Researcher: The site on this NTF2 fold immunity protein from Microbulbifer poses a mixed chemical problem. A helix carrying both positive and negative charges lies beside strands and loops rich in alanine and valine, so a nanobody has to cover nonpolar surface while satisfying the polar groups around it.

The target sequence is: MTTTIALLLLVSAPSFASECNRELAKEVGIKAIKSKFPNEHKEHKPFAVAADKQFWFVVPAVVGKYSRGGGAPEAVIEKKSCRVVRVSLAK

The starting nanobody is: QVQLQESGGGLVQAGGSLRLSCAASGSISSTDDMGWYRQAPGKEREFVAGIFWGDSPVYADSVKGRFTISRDNAKNTVYLQMNSLKPEDTAVYYCAVLVLQRDSSGRFIYGGNGYWGQGTQVTVSS

Backbone model:
Amino acid sequence: MTTTIALLLLVSAPSFASECNRELAKEVGIKAIKSKFPNEHKEHKPFAVAADKQFWFVVPAVVGKYSRGGGAPEAVIEKKSCRVVRVSLAK
Amino acid sequence: QVQLQESGGGLVQAGGSLRLSCAASGSISSTDDMGWYRQAPGKEREFVAGIFWGDSPVYADSVKGRFTISRDNAKNTVYLQMNSLKPEDTAVYYCAVLVLQRDSSGRFIYGGNGYWGQGTQVTVSS
């Protein structure tokens, strides 16, 4: 009788997603940008985070004078759910 | 509220070194992006170095290999180690908390709405 009682409750821990702070949003946003736009991810490092009341925005950190090329990636993360609601390139 | 106090500026001979410190107090987090800017007389304020949460530091081309930005989160202090100083490094150096804001075209840029220190003078004589 070799029944393993160890219930591998491989239950996801959704509580991680409920704490959508700036740190998590940056990680989630960068991952989404890298997945959809891998070249633009590489070309536009480092990334920074902005916010409004409802969303986090993960965007390239533009640190000099307005040196922005077309195709700069942006990820938008909903604060309530920590879901990526948009990944796009700037016009 | 965030308050920033720079220190460590002064007069130094070309080839010398200085270390600037920026002590931050108030509502500041170890995940806040921080940076150094400088402004020479008659010039626009320019980016020098930045430390970004979760990413490598970034340097202006003119200071790469000579300047190093670092952070001590326990002290809420950011440092700028300046080596191999040149007369063209002469400027007022400002510490800043870097805050992204949208410009009129909807692009995110670092704006002047972040917190800035009073500045510290660095003078490099030949």

Modeller: All structures and outcomes here are computed predictions, with no experimental check. Numbering runs sequentially along each chain, rather than by an antibody scheme, and every mutation is in the binder. At the start, its CDR2 loop meets the target's helix and P46, while CDR3 covers target A48, A50, F57 and V59. Each trial is built on the running best and compared with it.

Researcher: What happens with D33R/D55E/R107K?

Modeller: The modelled interface deteriorates, and no reliable pose emerges. In CDR2, D55 had paired with target K26, rested on P46 and hydrogen bonded to the target's F47 backbone. D33 in CDR1 only grazed target A48, and R107 in CDR3 sat near the like charge of target R68. Reversing the charge at 33 is the biggest chemical change, but its effect cannot be separated from the others.

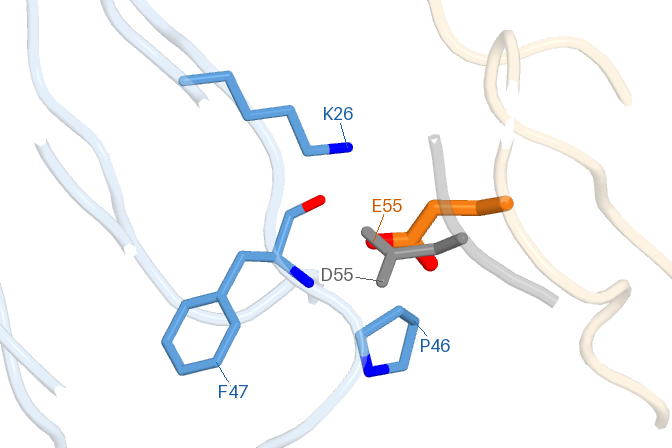
D55E is overlaid beside target K26, P46 and F47, with the old side chain gray, the new one orange and target residues blue. Only one of the repeated predictions is pictured each time, with dashes for its possible hydrogen bonds; a bond that most other predictions lack is treated as absent in the text.

Researcher: And V58T/F108Y?

Modeller: That pair comes out ahead in the prediction and becomes the running best. Both mutations add a hydroxyl while largely preserving shape. T58 in CDR2 keeps valine's contact with target P46. In CDR3, Y108 still covers target A50 and V59, trades F57 for A61, and makes a backbone hydrogen bond with V62. The pose shifts, bringing binder T31 against target E23 and breaking D55's salt bridge, so neither mutation can take sole credit.

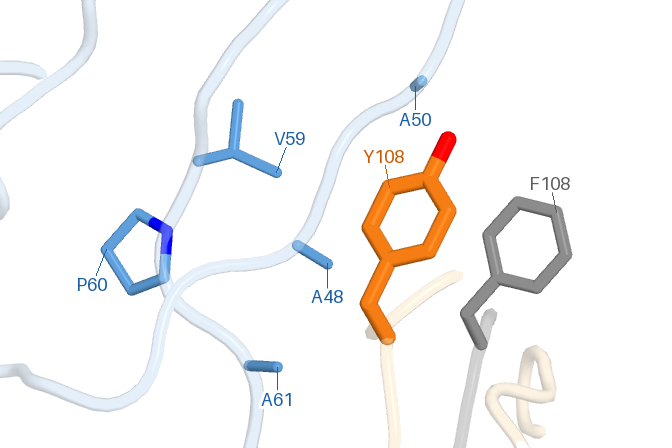
F108Y is overlaid near target A50, V59 and A61.

Researcher: How does F52Y/D55Y/Y110S fare?

Modeller: It falls far behind, without a dependable pose. F52 in CDR2 lay on target P46 and V63, and D55 had moved to target I30 and H41. Y110 in CDR3 reached widely, hydrogen bonding to target K26 and touching P46, A48, A61 and V63. Serine cannot span that surface, a plausible cost, though the two new tyrosines may also contribute.

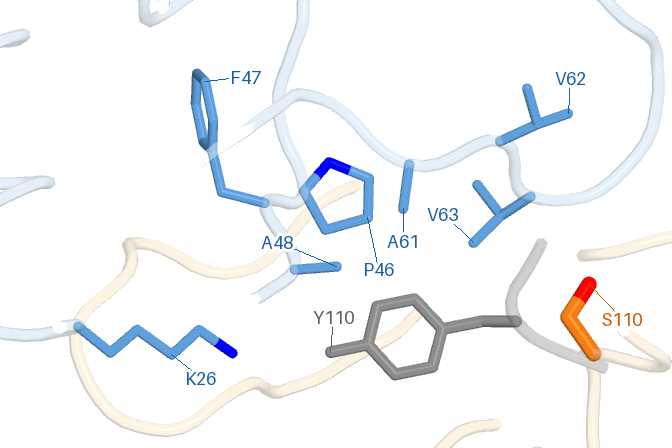
Y110S is overlaid among target K26, P46, A48, A61 and V63.

Researcher: What about P57G/L100Y?

Modeller: The modelled interface deteriorates sharply, leaving the binder's placement uncertain. P57 made a backbone hydrogen bond with target K45, and L100 in CDR3 rested on target A48. Glycine could loosen CDR2, while tyrosine may be too bulky for leucine's place.

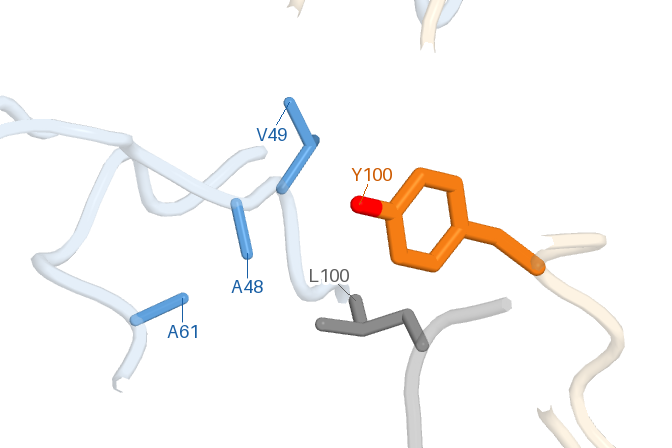
L100Y is overlaid near target A48, V49 and A61.

Researcher: What does L100R do alone?

Modeller: It comes out far behind, again with no trustworthy pose. This time a single mutation is responsible. Target A48 offers leucine a methyl group to rest on but nothing to balance a charge, so I infer that arginine's long, charged side chain suits this patch poorly.

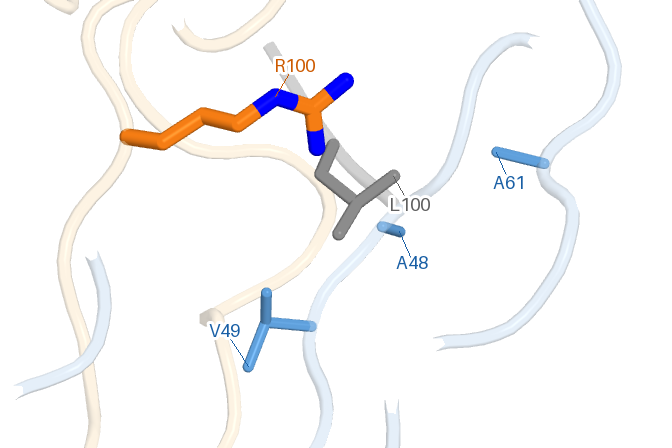
L100R is overlaid near target A48, V49 and A61.

Researcher: And T58Y/L100E?

Modeller: The prediction puts it far behind and settles on no pose. A large ring replaces the compact threonine on target P46, and a carboxylate replaces the leucine on target A48. Either crowding or an unpaired charge could explain the loss.

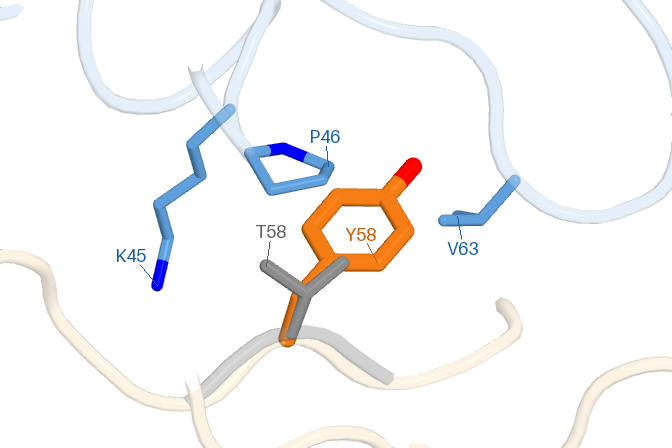
T58Y is overlaid near target K45, P46 and V63.

Researcher: Where does F52Y/W53Y/T58V land?

Modeller: Behind the running best, with a shifted pose. W53 in CDR2 had lain along target E23, K26 and E27, with hydrogen bonds to the first two, whereas the smaller Y53 only brushes K26. Y52 keeps target P46 and gains a hydrogen bond to the A61 backbone, and V58 still touches P46. Binder D55 also loses target I30 and H41. Reduced coverage of the helix is a likely cost, though it is not isolated.

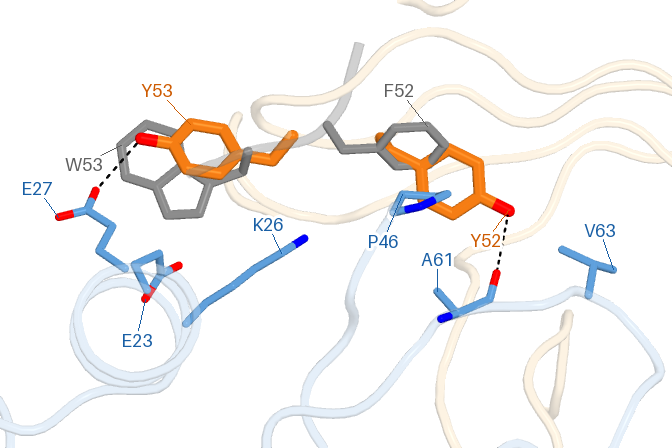
W53Y and F52Y are shown with target E23, K26, E27, P46 and A61.

Researcher: What comes of W53K/Y110K?

Modeller: A large deterioration, with no credible pose. Both aromatic residues offered broad surfaces, W53 to the target's helix and Y110 to the patch around target P46 and A61. Flexible lysines probably cannot replace those rings, and both would add positive charge near target K26.

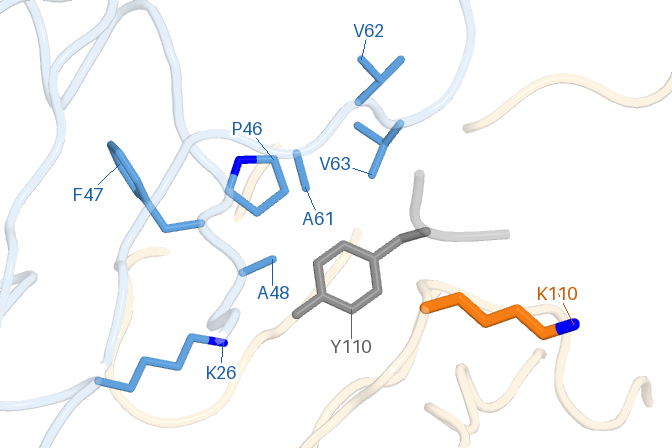
Y110K is overlaid among target K26, P46, A48, A61 and V63.

Researcher: How about F52I/D55M/P57W?

Modeller: It trails by a wide margin, and the pose is unresolved. CDR2 gives up the ring on target P46 and V63, the carboxylate that hydrogen bonded to target H41, and the proline beside target K45. All three replacements are hydrophobic, which suggests that oily side chains alone do not make this loop fit.

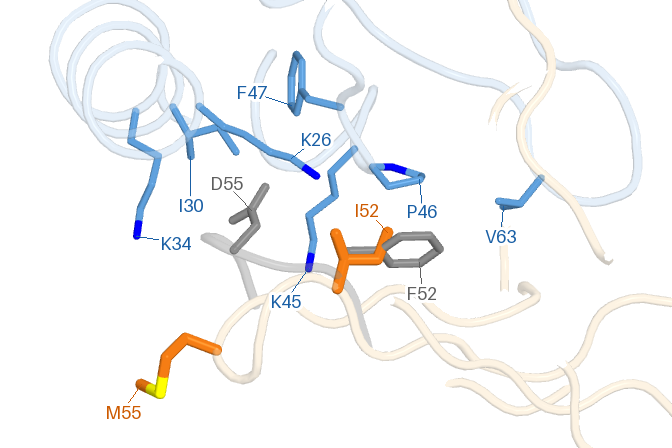
D55M and F52I are overlaid near target K26, I30, P46 and V63.

Researcher: What does I109F do?

Modeller: The modelled interface improves greatly, and this becomes the running best. The residue's own contacts do not explain why: isoleucine grazed target V62, and phenylalanine only grazes V63. The pose shifts, however. Binder T31 gains a backbone hydrogen bond with target R22, F52 regains target A61, and D55 returns to target P46, while some other contacts are lost. The ring may act indirectly, by changing how CDR3 sits.

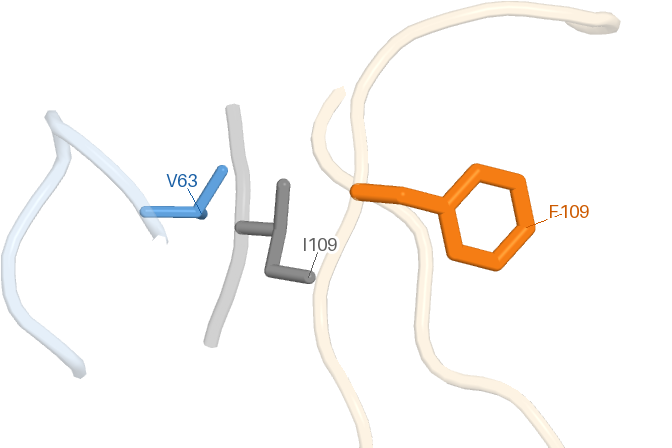
I109F is overlaid beside target V63.

Researcher: And F52W/L100E/Y108T?

Modeller: That set comes out far behind, with no reliable placement. In the running best, F52 touches target P46 and A61, L100 spans target A48, V49 and A50, and Y108 covers target A50, F57 and V59 while hydrogen bonding to E74. Enlarging the first, charging the second and shrinking the third could each disturb this mostly nonpolar contact.

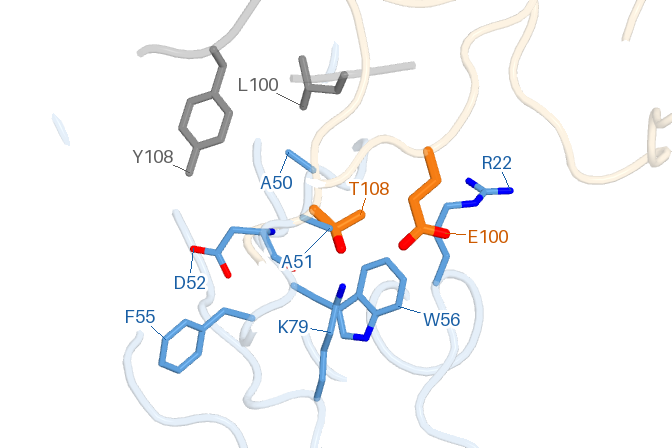
Y108T and L100E are overlaid near target R22, A50 and A51.

Researcher: What about Y108K by itself?

Modeller: The modelled interface deteriorates severely, and no convincing pose remains. Lysine could in principle pair with target E74, but it lacks a flat face for A50, F57 and V59. Since phenylalanine also lay on those residues, the ring is probably what this position needs most.

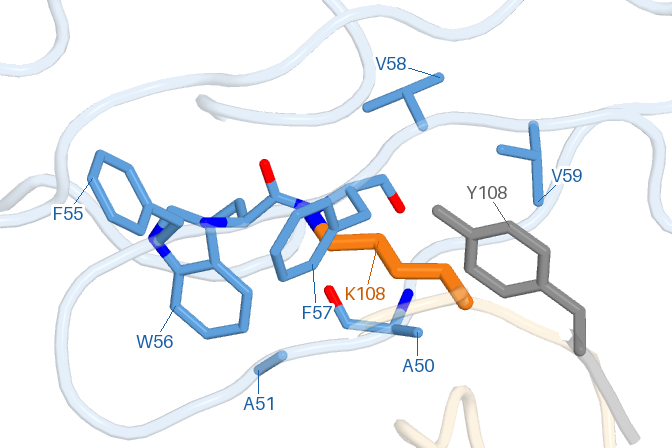
Y108K is overlaid near target A50, F57 and V59.

Researcher: How does D55N/R102Y/Y108N compare?

Modeller: It ends up far behind, its pose undetermined. R102 in CDR3 rested on target F57 and formed a salt bridge with E74, despite lying near the target's positive R86. Tyrosine cannot make that bridge. Position 108 also loses its ring, and position 55, by the target's F47 backbone, loses its charge, so the cause is unclear.

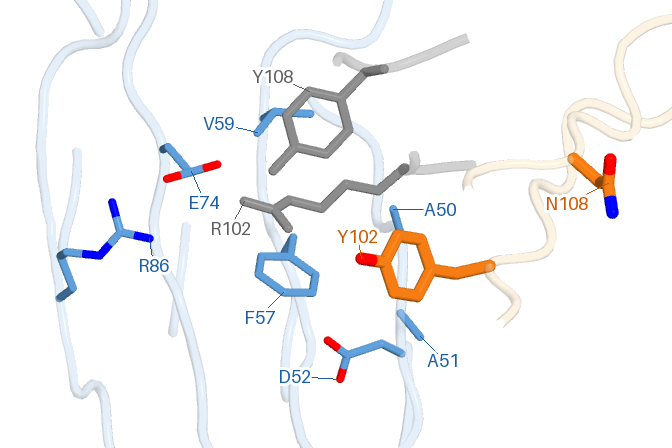
R102Y and Y108N are overlaid near target A50, F57, V59, E74 and R86.

Researcher: And T31H/D55L?

Modeller: The pair lags far behind and yields no dependable pose. T31 in CDR1 hydrogen bonded to target R22 and E23, where histidine may be too large. Leucine at 55 could still touch target P46, but its side chain cannot hydrogen bond to the target's F47 backbone as aspartate can.

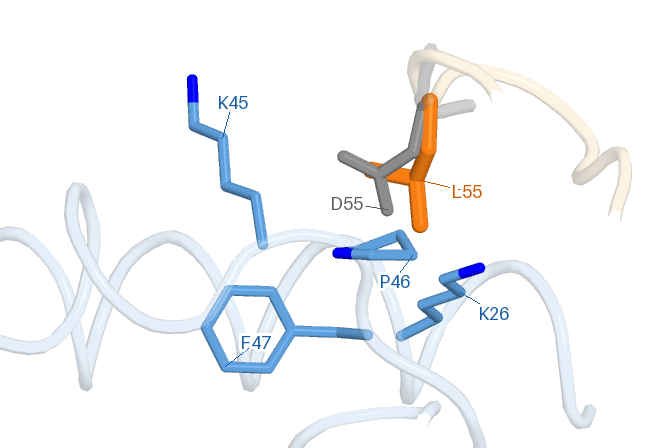
D55L is overlaid near target K26, P46 and F47.

Researcher: What happens with D55F/Q101M/Y110M?

Modeller: The modelled interface deteriorates greatly. F55 touches target I30, K45, P46 and F47, but loses aspartate's hydrogen bond. In CDR3, M101 skims target A50 just as glutamine did, and M110 makes no lasting contact, where tyrosine had rested on target A61 and bonded to its backbone. The extra packing, and a new salt bridge from binder D33 to target K26, apparently fail to compensate.

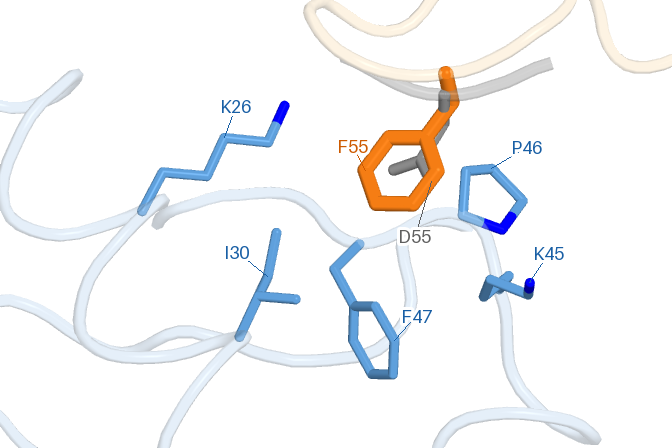
D55F is shown with target I30, K45, P46 and F47.

Researcher: What about T31S/D55E/D103S?

Modeller: It comes out ahead and is carried forward as the running best. E55 keeps the contact with target P46 and the hydrogen bond to the target's F47 backbone, and adds a salt bridge to K26, plausibly through its longer reach. S31 keeps its bonds to target E23 and, through the backbone, R22, but loses a second bond to R22. Position 103 in CDR3 has no persistent contact before or after. D55E is an attractive explanation, but it is not isolated, and it also appeared in the first trial's losing combination.

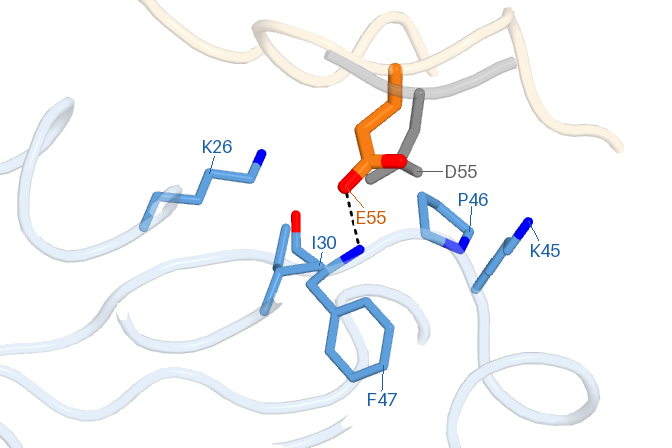
D55E is shown with target K26, P46 and F47.

Researcher: And L100W?

Modeller: It falls far behind in the prediction. Tryptophan still touches target A48 and A50 but loses V49, and binder Y110 loses both its packing and its hydrogen bond with target A61. The bulky ring seems to disturb its neighbor. Together with the other replacements here, this suggests that position 100 needs both leucine's modest size and its nonpolar character.

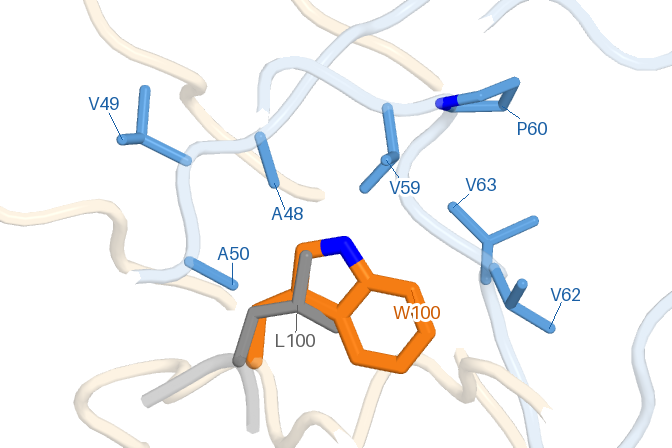
L100W is shown with target A48, V49 and A50.

Researcher: Which design is best overall, and what does this target want?

Modeller: The best carries T31S/D55E/V58T/D103S/F108Y/I109F. It comes out far ahead of the start, with a confidently predicted interface, although real binding is unknown.

Its sequence is: QVQLQESGGGLVQAGGSLRLSCAASGSISSSDDMGWYRQAPGKEREFVAGIFWGESPTYADSVKGRFTISRDNAKNTVYLQMNSLKPEDTAVYYCAVLVLQRSSSGRYFYGGNGYWGQGTQVTVSS

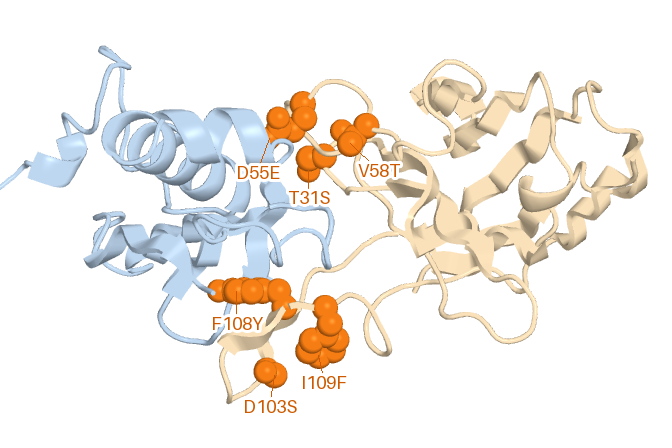
The final complex shows the target in pale blue, the binder in pale orange and the side chains that differ from the start as orange spheres.

Modeller: Along the target's helix, the predictions favor a small hydroxyl side chain at binder position 31 for E23, aspartate at 33 for R22, tryptophan at 53 across E23 and K26, and a carboxylate at 55, where glutamate reaches both K26 and the F47 backbone. Around target P46, they favor phenylalanine at 52 and a compact residue at 58. Much of this rests on contacts and combined mutations.

On the target's strands, they favor leucine at 100 over A48 to A50, an aromatic ring at 108 over A50, F57 and V59, and arginine at 102 for E74. Tyrosine at 110 covers target A61 and V63, and phenylalanine at 109 helps despite scant direct contact.

The single mutations argue most clearly against positive charge at 100 or 108 and extra bulk at 100. The combinations also caution against giving up the rings at 53 and 110 or the carboxylate at 55. Overall, the predictions favor closely fitted nonpolar side chains on the target's nonpolar patch, with charges placed where they have partners.